The surface covered by the binder was part strand and part helix. The strands offered aliphatic side chains bordered by charged ones, and the helix beside them presented a histidine and a glutamate. The target was a cytoplasmic protein from an unclassified member of candidate division Zixibacteria, possibly a single domain of it, and the binder was a nanobody. All structures and binding effects described here, however believable, were computed rather than measured.

Target sequence: MVVGICTIELHLPESSSLKSKRQILKRIKDRIRNRFNVSLAEVENNDLWQRTTLGVAAVANQGKFVNQVLSQVIEHLHKESGVVVLDYSMELW

Starting nanobody: QVQLVESGGGLVQAGASLRLSCAASGSISSSNILLMGWYRQAPGKQRELVAAITPGDGYINYADSVKGRFTISRDRAKNMVYLQMNSLKPEDTAVYYCNFIFRIRRDIEDSWGQGTQVTVSS

Co-folded model of the target and the binder:
């Protein structure tokens, strides 16, 4: 069993309030959950309307499959309108 | 501290081109830069992202309203970022701001230029 954790720093340039940030993030999180077999949550609350940190976790029987699904989530976010991936880090256990 | 200075703005007619430049001065490590980009703000409107480069993965993001007309580029050696603006429209009229986002230890910080005015007349 391999567990992968990806921490993703996002910029939300179209967000104008905490309410609009929540709406944008709900859309993004729903699309990820619908497409990928992963667990995700916002892991760091900052007061900035245009930034968030997502935590994404995956489990599989081989590290290459965990790496593939987490990399696919990153690629999906690069294609998502209104979201910029600032940075990410990945750990396999 | 990173200081950003924009240049290249002006008054032009619709359909014209302009090239904006942003010079970064001060001590900066390219490995700490997360985003280099351009925002704009028209009177009475919110500041919006126009174009950005994320150096770590090489992705470039454009606002839908400028895709195919604007091109962002960088000069790594000079810590410069550019915005080539073609086929300008009156709705592109705004103050254009250069923005760098960078990591300092655990913190993510940004630096903003003073802005350069772009005015597109019909």
């Amino acid at each position: 069993m391999v567990v992968g954790i990806c921490t993703i720093e996002l910029h939300l340039p179209e967000s104008s309030s905490l309410k609009s940030k929540r709406q944008i993030l709900k859309r993004i999180k729903d699309r990820i959950r619908n497409r990928f077999n992963v667990s995700l949550a916002e892991v760091e609350n900052n007061d900035l309307w245009q930034r968030t940190t997502l935590g994404v976790a995956a489990v599989a029987n081989q590290g290459k499959f965990v790496n593939q699904v987490l990399s696919q989530v990153i690629e999906h976010l690069h294609k998502e309108s209104g979201v910029v991936v600032l940075d990410y880090s990945m750990e396999l256990w | 501290q990173v200081q950003l200075v924009e240049s290249g703005g002006g008054l032009v007619q619709a359909g014209a081109s302009l090239r904006l430049s942003c010079a970064a001065s001060g001590s900066i490590s390219s490995s700490n830069i997360l985003l280099m980009g351009w925002y704009r703000q028209a009177p009475g409107k919110q500041r919006e992202l126009v174009a950005a480069i994320t150096p770590g993965d090489g992705y470039i993001n454009y606002a839908d309203s400028v895709k195919g007309r604007f091109t962002i580029s960088r000069d790594r050696a000079k810590n410069m970022v550019y915005l080539q603006m073609n086929s300008l429209k009156p709705e592109d009229t705004a103050v254009y701001y250069c923005n760098f986002i960078f990591r300092i230890r655990r913190d993510i910080e940004d630096s903003w230029g003073q802005g350069t005015q772009v005015t597109v007349s019909s």

Residues were numbered sequentially along each chain, without an antibody scheme. Initially, binder Leu34, Leu35 (CDR1) and Ile101 (CDR3) converged on target Leu86. In CDR2, Asp57 and Tyr59 engaged the target helix, while Arg103 in CDR3 formed a salt bridge with target Asp87. Each variant was built on and compared with the working design, the best found up to that point.

## Variant 1

In our computational screen, Tyr59 to His, Asn61 to Asp and Ile101 to Leu were together predicted to weaken binding greatly. No reliable complex emerged. Tyr59 had hydrogen-bonded to target Glu75 and rested on His78, while Asn61 and Ile101 had touched target Val84 and Leu86, respectively. Any of these contacts might have suffered.

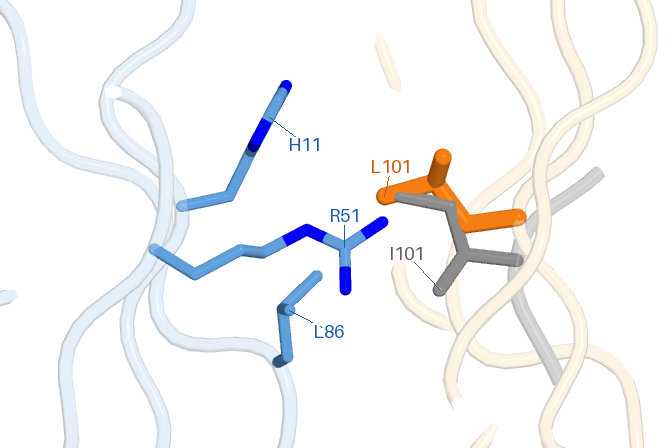
Ile101 to Leu near target His11, Arg51 and Leu86, with the old side chain gray, the new one orange and the target's residues blue. Dashes in these pictures mark polar contacts in a single prediction; the text counts only contacts that most of the models share.

## Variant 2

The binder bearing Thr54 to Glu, Asp57 to Ser and Ile101 to Gly was predicted to stick far worse, and its placement was uncertain. Glycine removed the side chain that had covered target Leu86, serine perhaps fell short of Asp57's hydrogen-bond partner, target His78, and glutamate put a charge where Thr54 had grazed target Val84 and Val85.

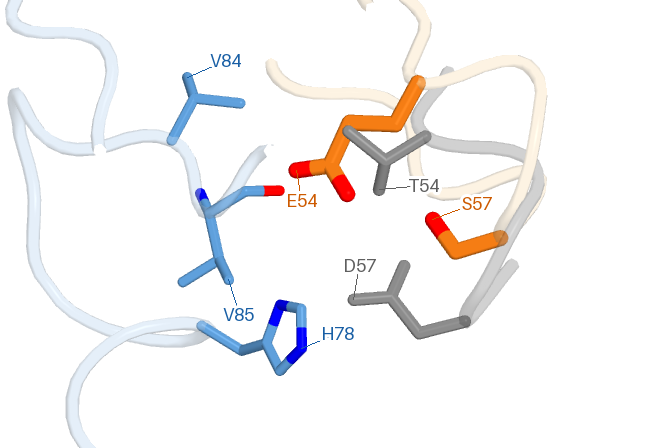
Thr54 to Glu and Asp57 to Ser beside target His78, Val84 and Val85.

## Variant 3

Under Leu35 to Ile and Thr54 to Asn, predicted affinity held about steady. Ile35 kept target Leu86 and added Val84, while Asn54 hydrogen-bonded to the target backbone at Val85 and Leu86. The extra contacts brought no clear advantage, and neither mutation was kept.

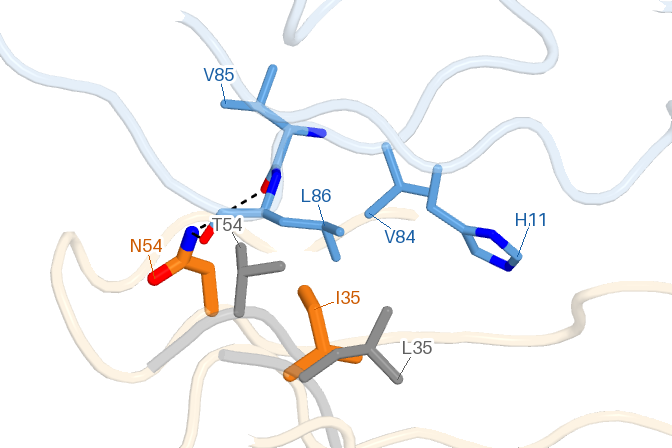
Leu35 to Ile and Thr54 to Asn near target Val84, Val85 and Leu86.

## Variant 4

Leu34 to Ile, Tyr59 to Val and Glu109 to Arg were computed to weaken binding sharply, leaving no dependable pose. Leu34 had lain against target Leu86 and Asp87. Valine lacked the ring and hydroxyl that Tyr59 had offered the helix, and Arg109 might have been repelled by target Arg51, which Glu109 had brushed.

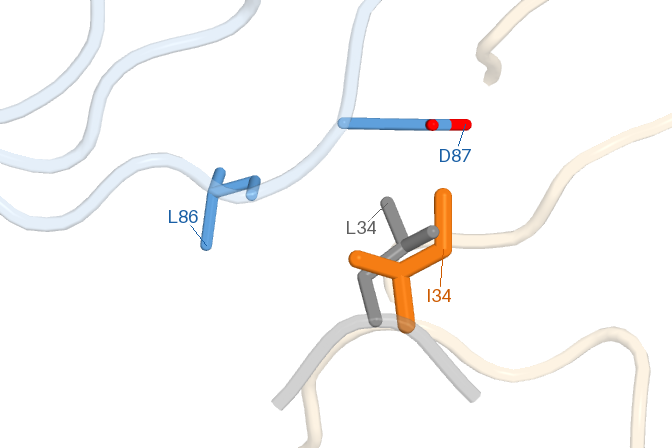
Leu34 to Ile beside target Leu86 and Asp87.

## Variant 5

The binder bearing Gly56 to Val and Asp110 to Glu was predicted to hold the target better. Gly56 had made no lasting contact, whereas valine nestled against target Asp87 and Tyr88. Neighboring Asp57 also gained packing against target His78 and Tyr88, and a hydrogen bond to the latter. Position 110 made no steady contact either way, so valine covering unused surface was the likelier cause. Both mutations entered the working design.

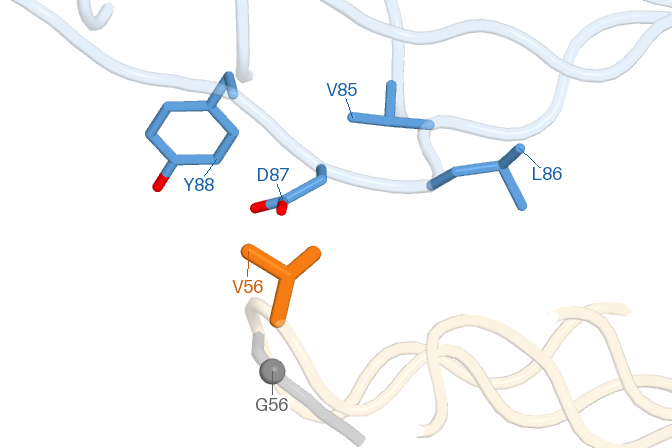
Gly56 to Val near target Val85, Leu86, Asp87 and Tyr88.

## Variant 6

Under Leu34 to Asn, Asp57 to Leu and Ile108 to Leu, expected affinity went down. Asn34 exchanged packing for a hydrogen bond to the backbone of target Leu86. Leu57 still touched target His78 and Tyr88 but could hydrogen-bond to neither, and binder Val56 lost its packing. Leu108 kept target Glu9 and the backbone bond to Arg51, suggesting that the cost lay mainly elsewhere.

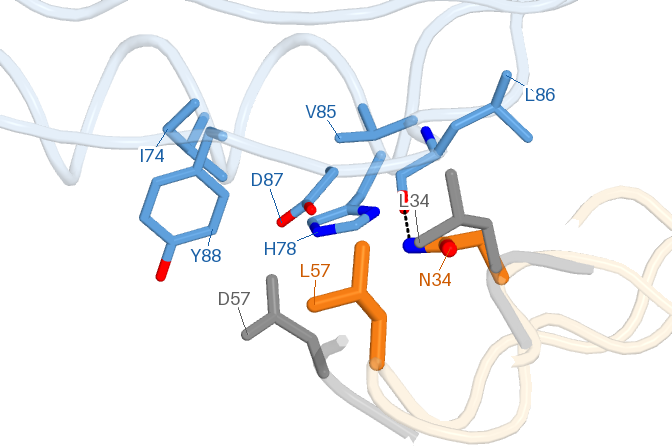
Asp57 to Leu and Leu34 to Asn near target His78, Leu86, Asp87 and Tyr88.

## Variant 7

In the calculations, Leu34 to Asp, Val56 to Lys and Tyr59 to Arg weakened binding severely, and no credible complex formed. Charges replaced three packing side chains. Asp34 would have faced the like charge of target Asp87, and flexible lysine and arginine perhaps fitted poorly against target Tyr88 and His78.

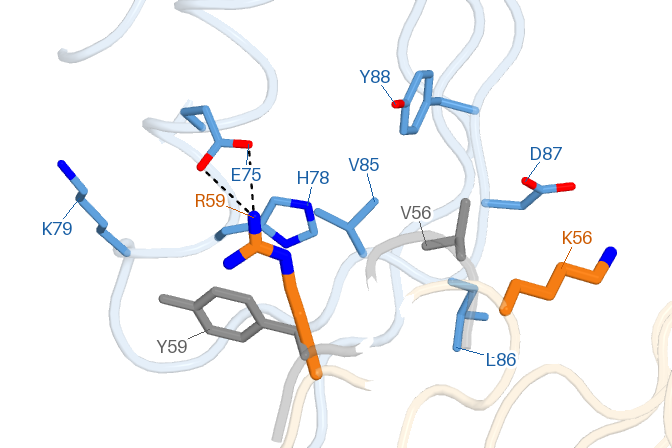
Val56 to Lys and Tyr59 to Arg near target Glu75, His78, Asp87 and Tyr88.

## Variant 8

The binder bearing Leu35 to Val, Phe102 to Tyr and Ile108 to Ser was modelled as sticking better. Val35 retained target Leu86, and position 102 remained out of steady contact. Ile108 had packed against target Glu9 and Arg51; serine gave this up but hydrogen-bonded to Arg51, plausibly suiting that charged patch. Binder Arg103 gained a salt bridge to target Glu9 and Thr54 settled against target His78, while framework contacts with target His11 and Pro13 lapsed. All three mutations were carried forward, their shares unresolved.

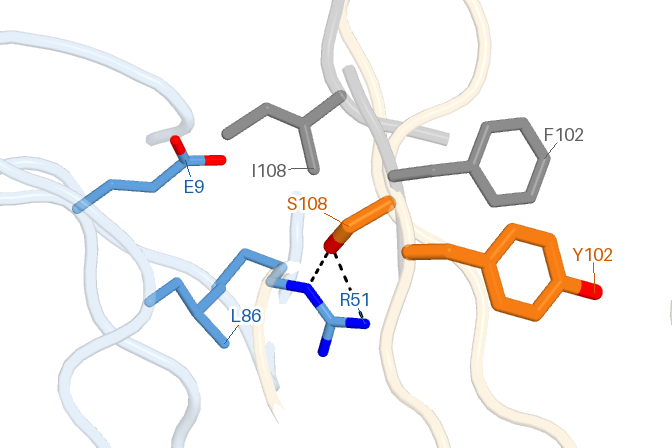
Ile108 to Ser and Phe102 to Tyr, with target Glu9, Arg51 and Leu86.

## Variant 9

Under Val35 to Leu and Ser108 to Lys, predicted affinity fell steeply. Lys108 traded the hydrogen bond to target Arg51 for a salt bridge with Glu9. Leu35 still touched target Leu86 and the framework contacts returned, but binder Ile101 lost Leu86 and Thr54 lost target His78. The larger side chains may have shifted the binder's seating.

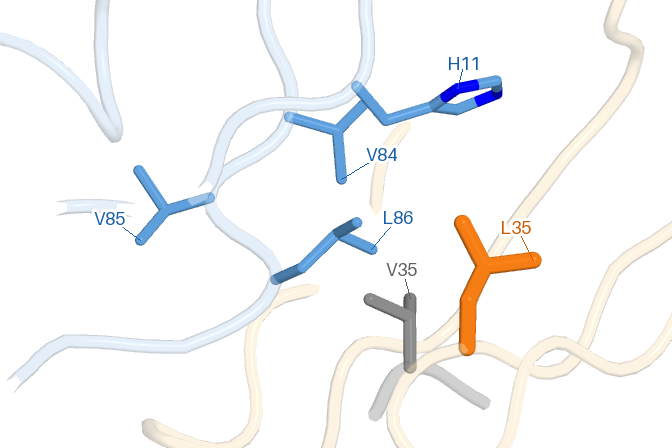
Val35 to Leu near target His11, Val84, Val85 and Leu86.

## Variant 10

Our screen predicted much weaker binding for Leu34 to Tyr with Ile101 to Phe. Both rings kept their predecessors' partners, target Leu86 and Asp87 for Tyr34 and target His11 and Leu86 for Phe101, but binder Arg103 lost its bridge to target Glu9. Crowding was possible, although the contacts hardly explained so large a loss.

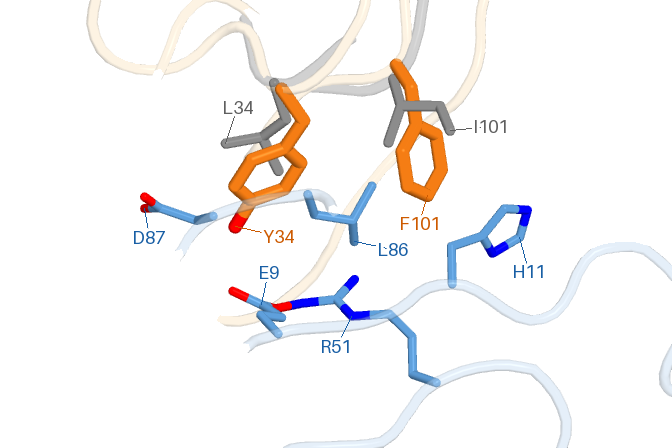
Leu34 to Tyr and Ile101 to Phe around target His11, Leu86 and Asp87.

## Variant 11

The binder bearing Thr54 to Gln and Tyr59 to Pro was expected to stick far worse, and had no well-defined pose. Both original residues had leaned on target His78. Glutamine was perhaps too long there, while proline removed the aromatic ring and could have distorted the binder's backbone.

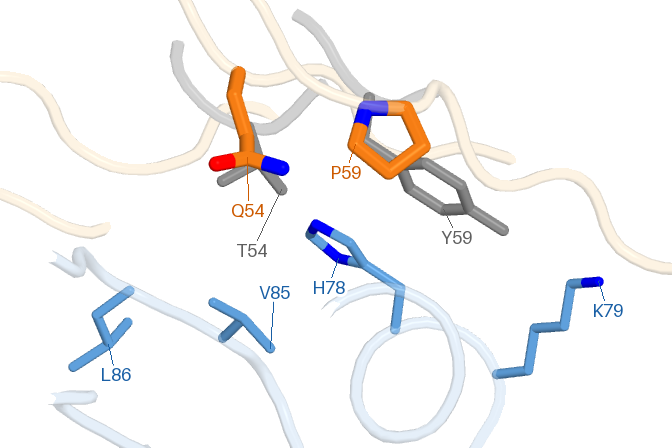
Tyr59 to Pro and Thr54 to Gln, laid onto the earlier design's pose, near target His78 and Lys79.

## Variant 12

Under Ser108 to Glu and Glu110 to His, computed affinity declined. Glu108 replaced the hydrogen bond to target Arg51 with a salt bridge, but binder Arg103 now lay close to that same positive charge. His110 packed against target His11, which Glu110 had only skimmed, and binder Ile101 lost that contact. These side effects apparently outweighed the new pairing.

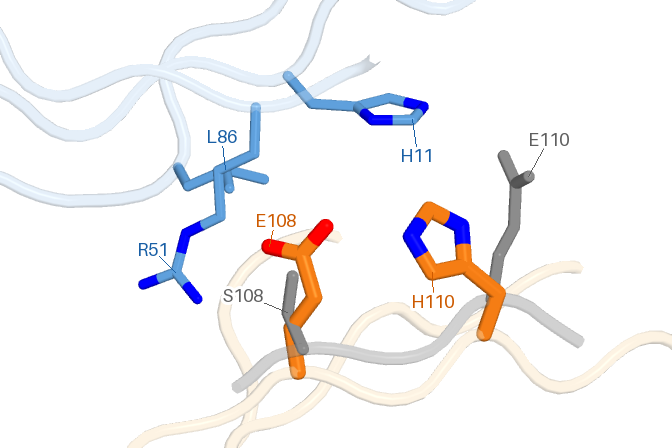
Ser108 to Glu and Glu110 to His near target His11, Arg51 and Leu86.

## Variant 13

Asp107 to Trp and Ser108 to Asn were predicted to weaken binding. Asn108 rested against target Arg51 without serine's hydrogen bond. Position 107, previously out of steady contact, only grazed Arg51 as tryptophan, so its large ring probably offered little compensation.

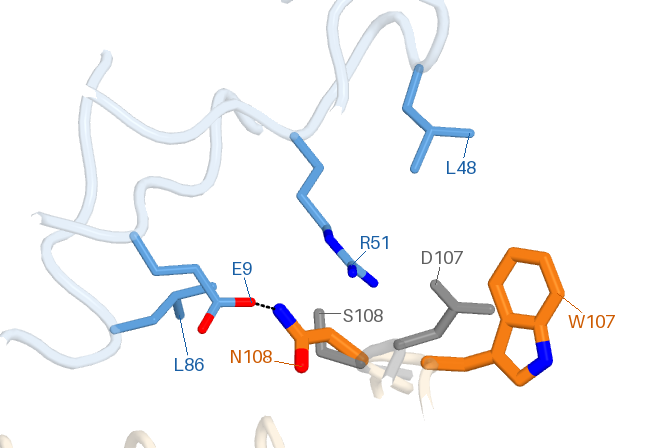
Ser108 to Asn and Asp107 to Trp near target Glu9, Leu48 and Arg51.

## Variant 14

The binder bearing Thr54 to Gln and Glu110 to Ala was predicted to stick much less well, and could not be placed reliably. Glu110 had scarcely reached target His11, so suspicion fell on replacing Thr54 against target His78. Glutamine and glutamate at position 54 had each accompanied a lost pose, whereas the shorter asparagine had been tolerated.

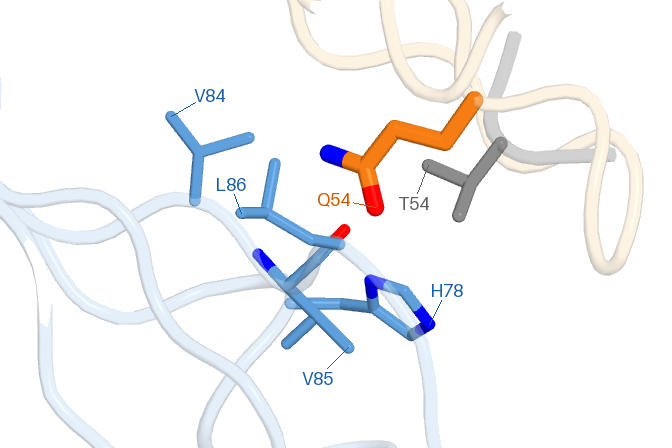
Thr54 to Gln near target His78, Val84, Val85 and Leu86.

## Variant 15

Under Pro55 to Ser and Ile104 to Val, predicted affinity went up. Neither position, in CDR2 and CDR3 respectively, touched the target steadily before or after. Binder Asn61 gained a hydrogen bond to the backbone of target His78, perhaps because losing proline let CDR2 relax, but the contacts gave no direct explanation. Both mutations joined the working design.

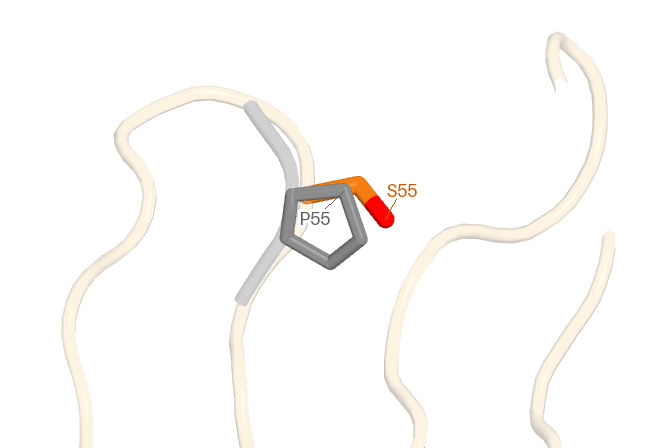
Pro55 to Ser, with no target residue close enough to be drawn.

## Variant 16

In the screen, Val56 to Tyr, Tyr59 to Thr and Ser108 to Glu were predicted to weaken binding greatly, with no trustworthy pose. Tyrosine might have overfilled valine's place against target Asp87 and Tyr88, threonine offered target His78 no ring, and glutamate replaced the serine bonded to target Arg51.

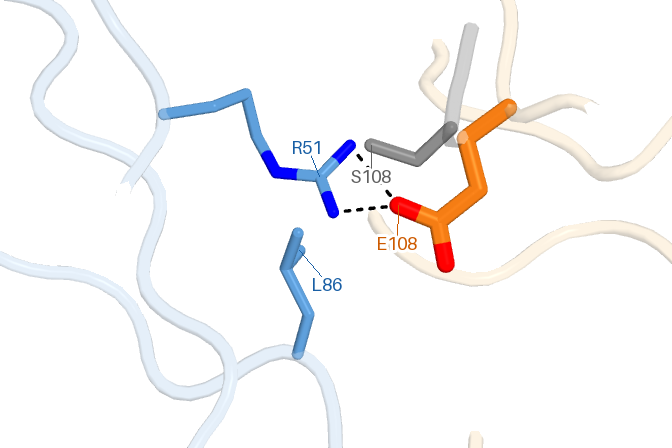
Ser108 to Glu beside target Arg51 and Leu86.

## What the target wanted

The best design was variant 15, carrying Leu35 to Val, Pro55 to Ser, Gly56 to Val, Phe102 to Tyr, Ile104 to Val, Ile108 to Ser and Asp110 to Glu. It was predicted to bind far better than the starting nanobody, though confidence in its interface was only moderate.

Final design: QVQLVESGGGLVQAGASLRLSCAASGSISSSNILVMGWYRQAPGKQRELVAAITSVDGYINYADSVKGRFTISRDRAKNMVYLQMNSLKPEDTAVYYCNFIYRVRRDSEESWGQGTQVTVSS

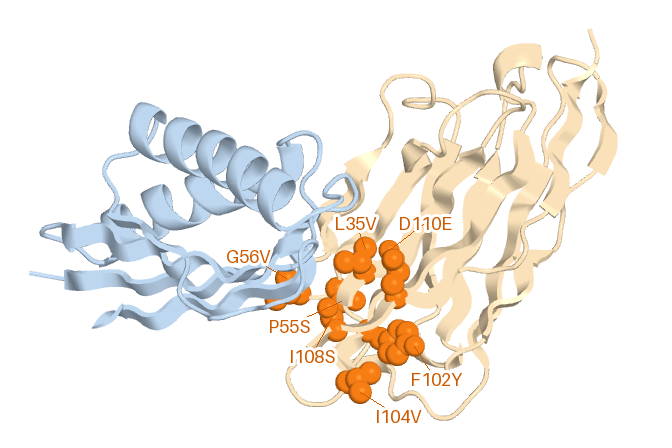
The whole final complex, with the target pale blue, the binder pale orange and side chains that differ from the start as orange spheres.

No mutation was tested alone, so these preferences remained inferences. The predictions favored aliphatic side chains around target Leu86, supplied by binder Leu34, Val35 and Ile101, and a compact Val56 against target Asp87 and Tyr88. At target His78 they favored packing from binder Thr54 and Tyr59, with hydrogen bonds from Asn61 and Asp57, the latter also reaching target Tyr88. At the charged border they favored binder Arg103 bridging target Glu9 and Asp87, and a small, polar Ser108 beside target Arg51.

The predictions argued against aromatic rings at binder positions 34 and 101 together, long side chains at 54, and charged replacements at 108, even those that made a salt bridge. Above all they favored keeping binder Tyr59, since every variant that replaced it lacked a reliable pose.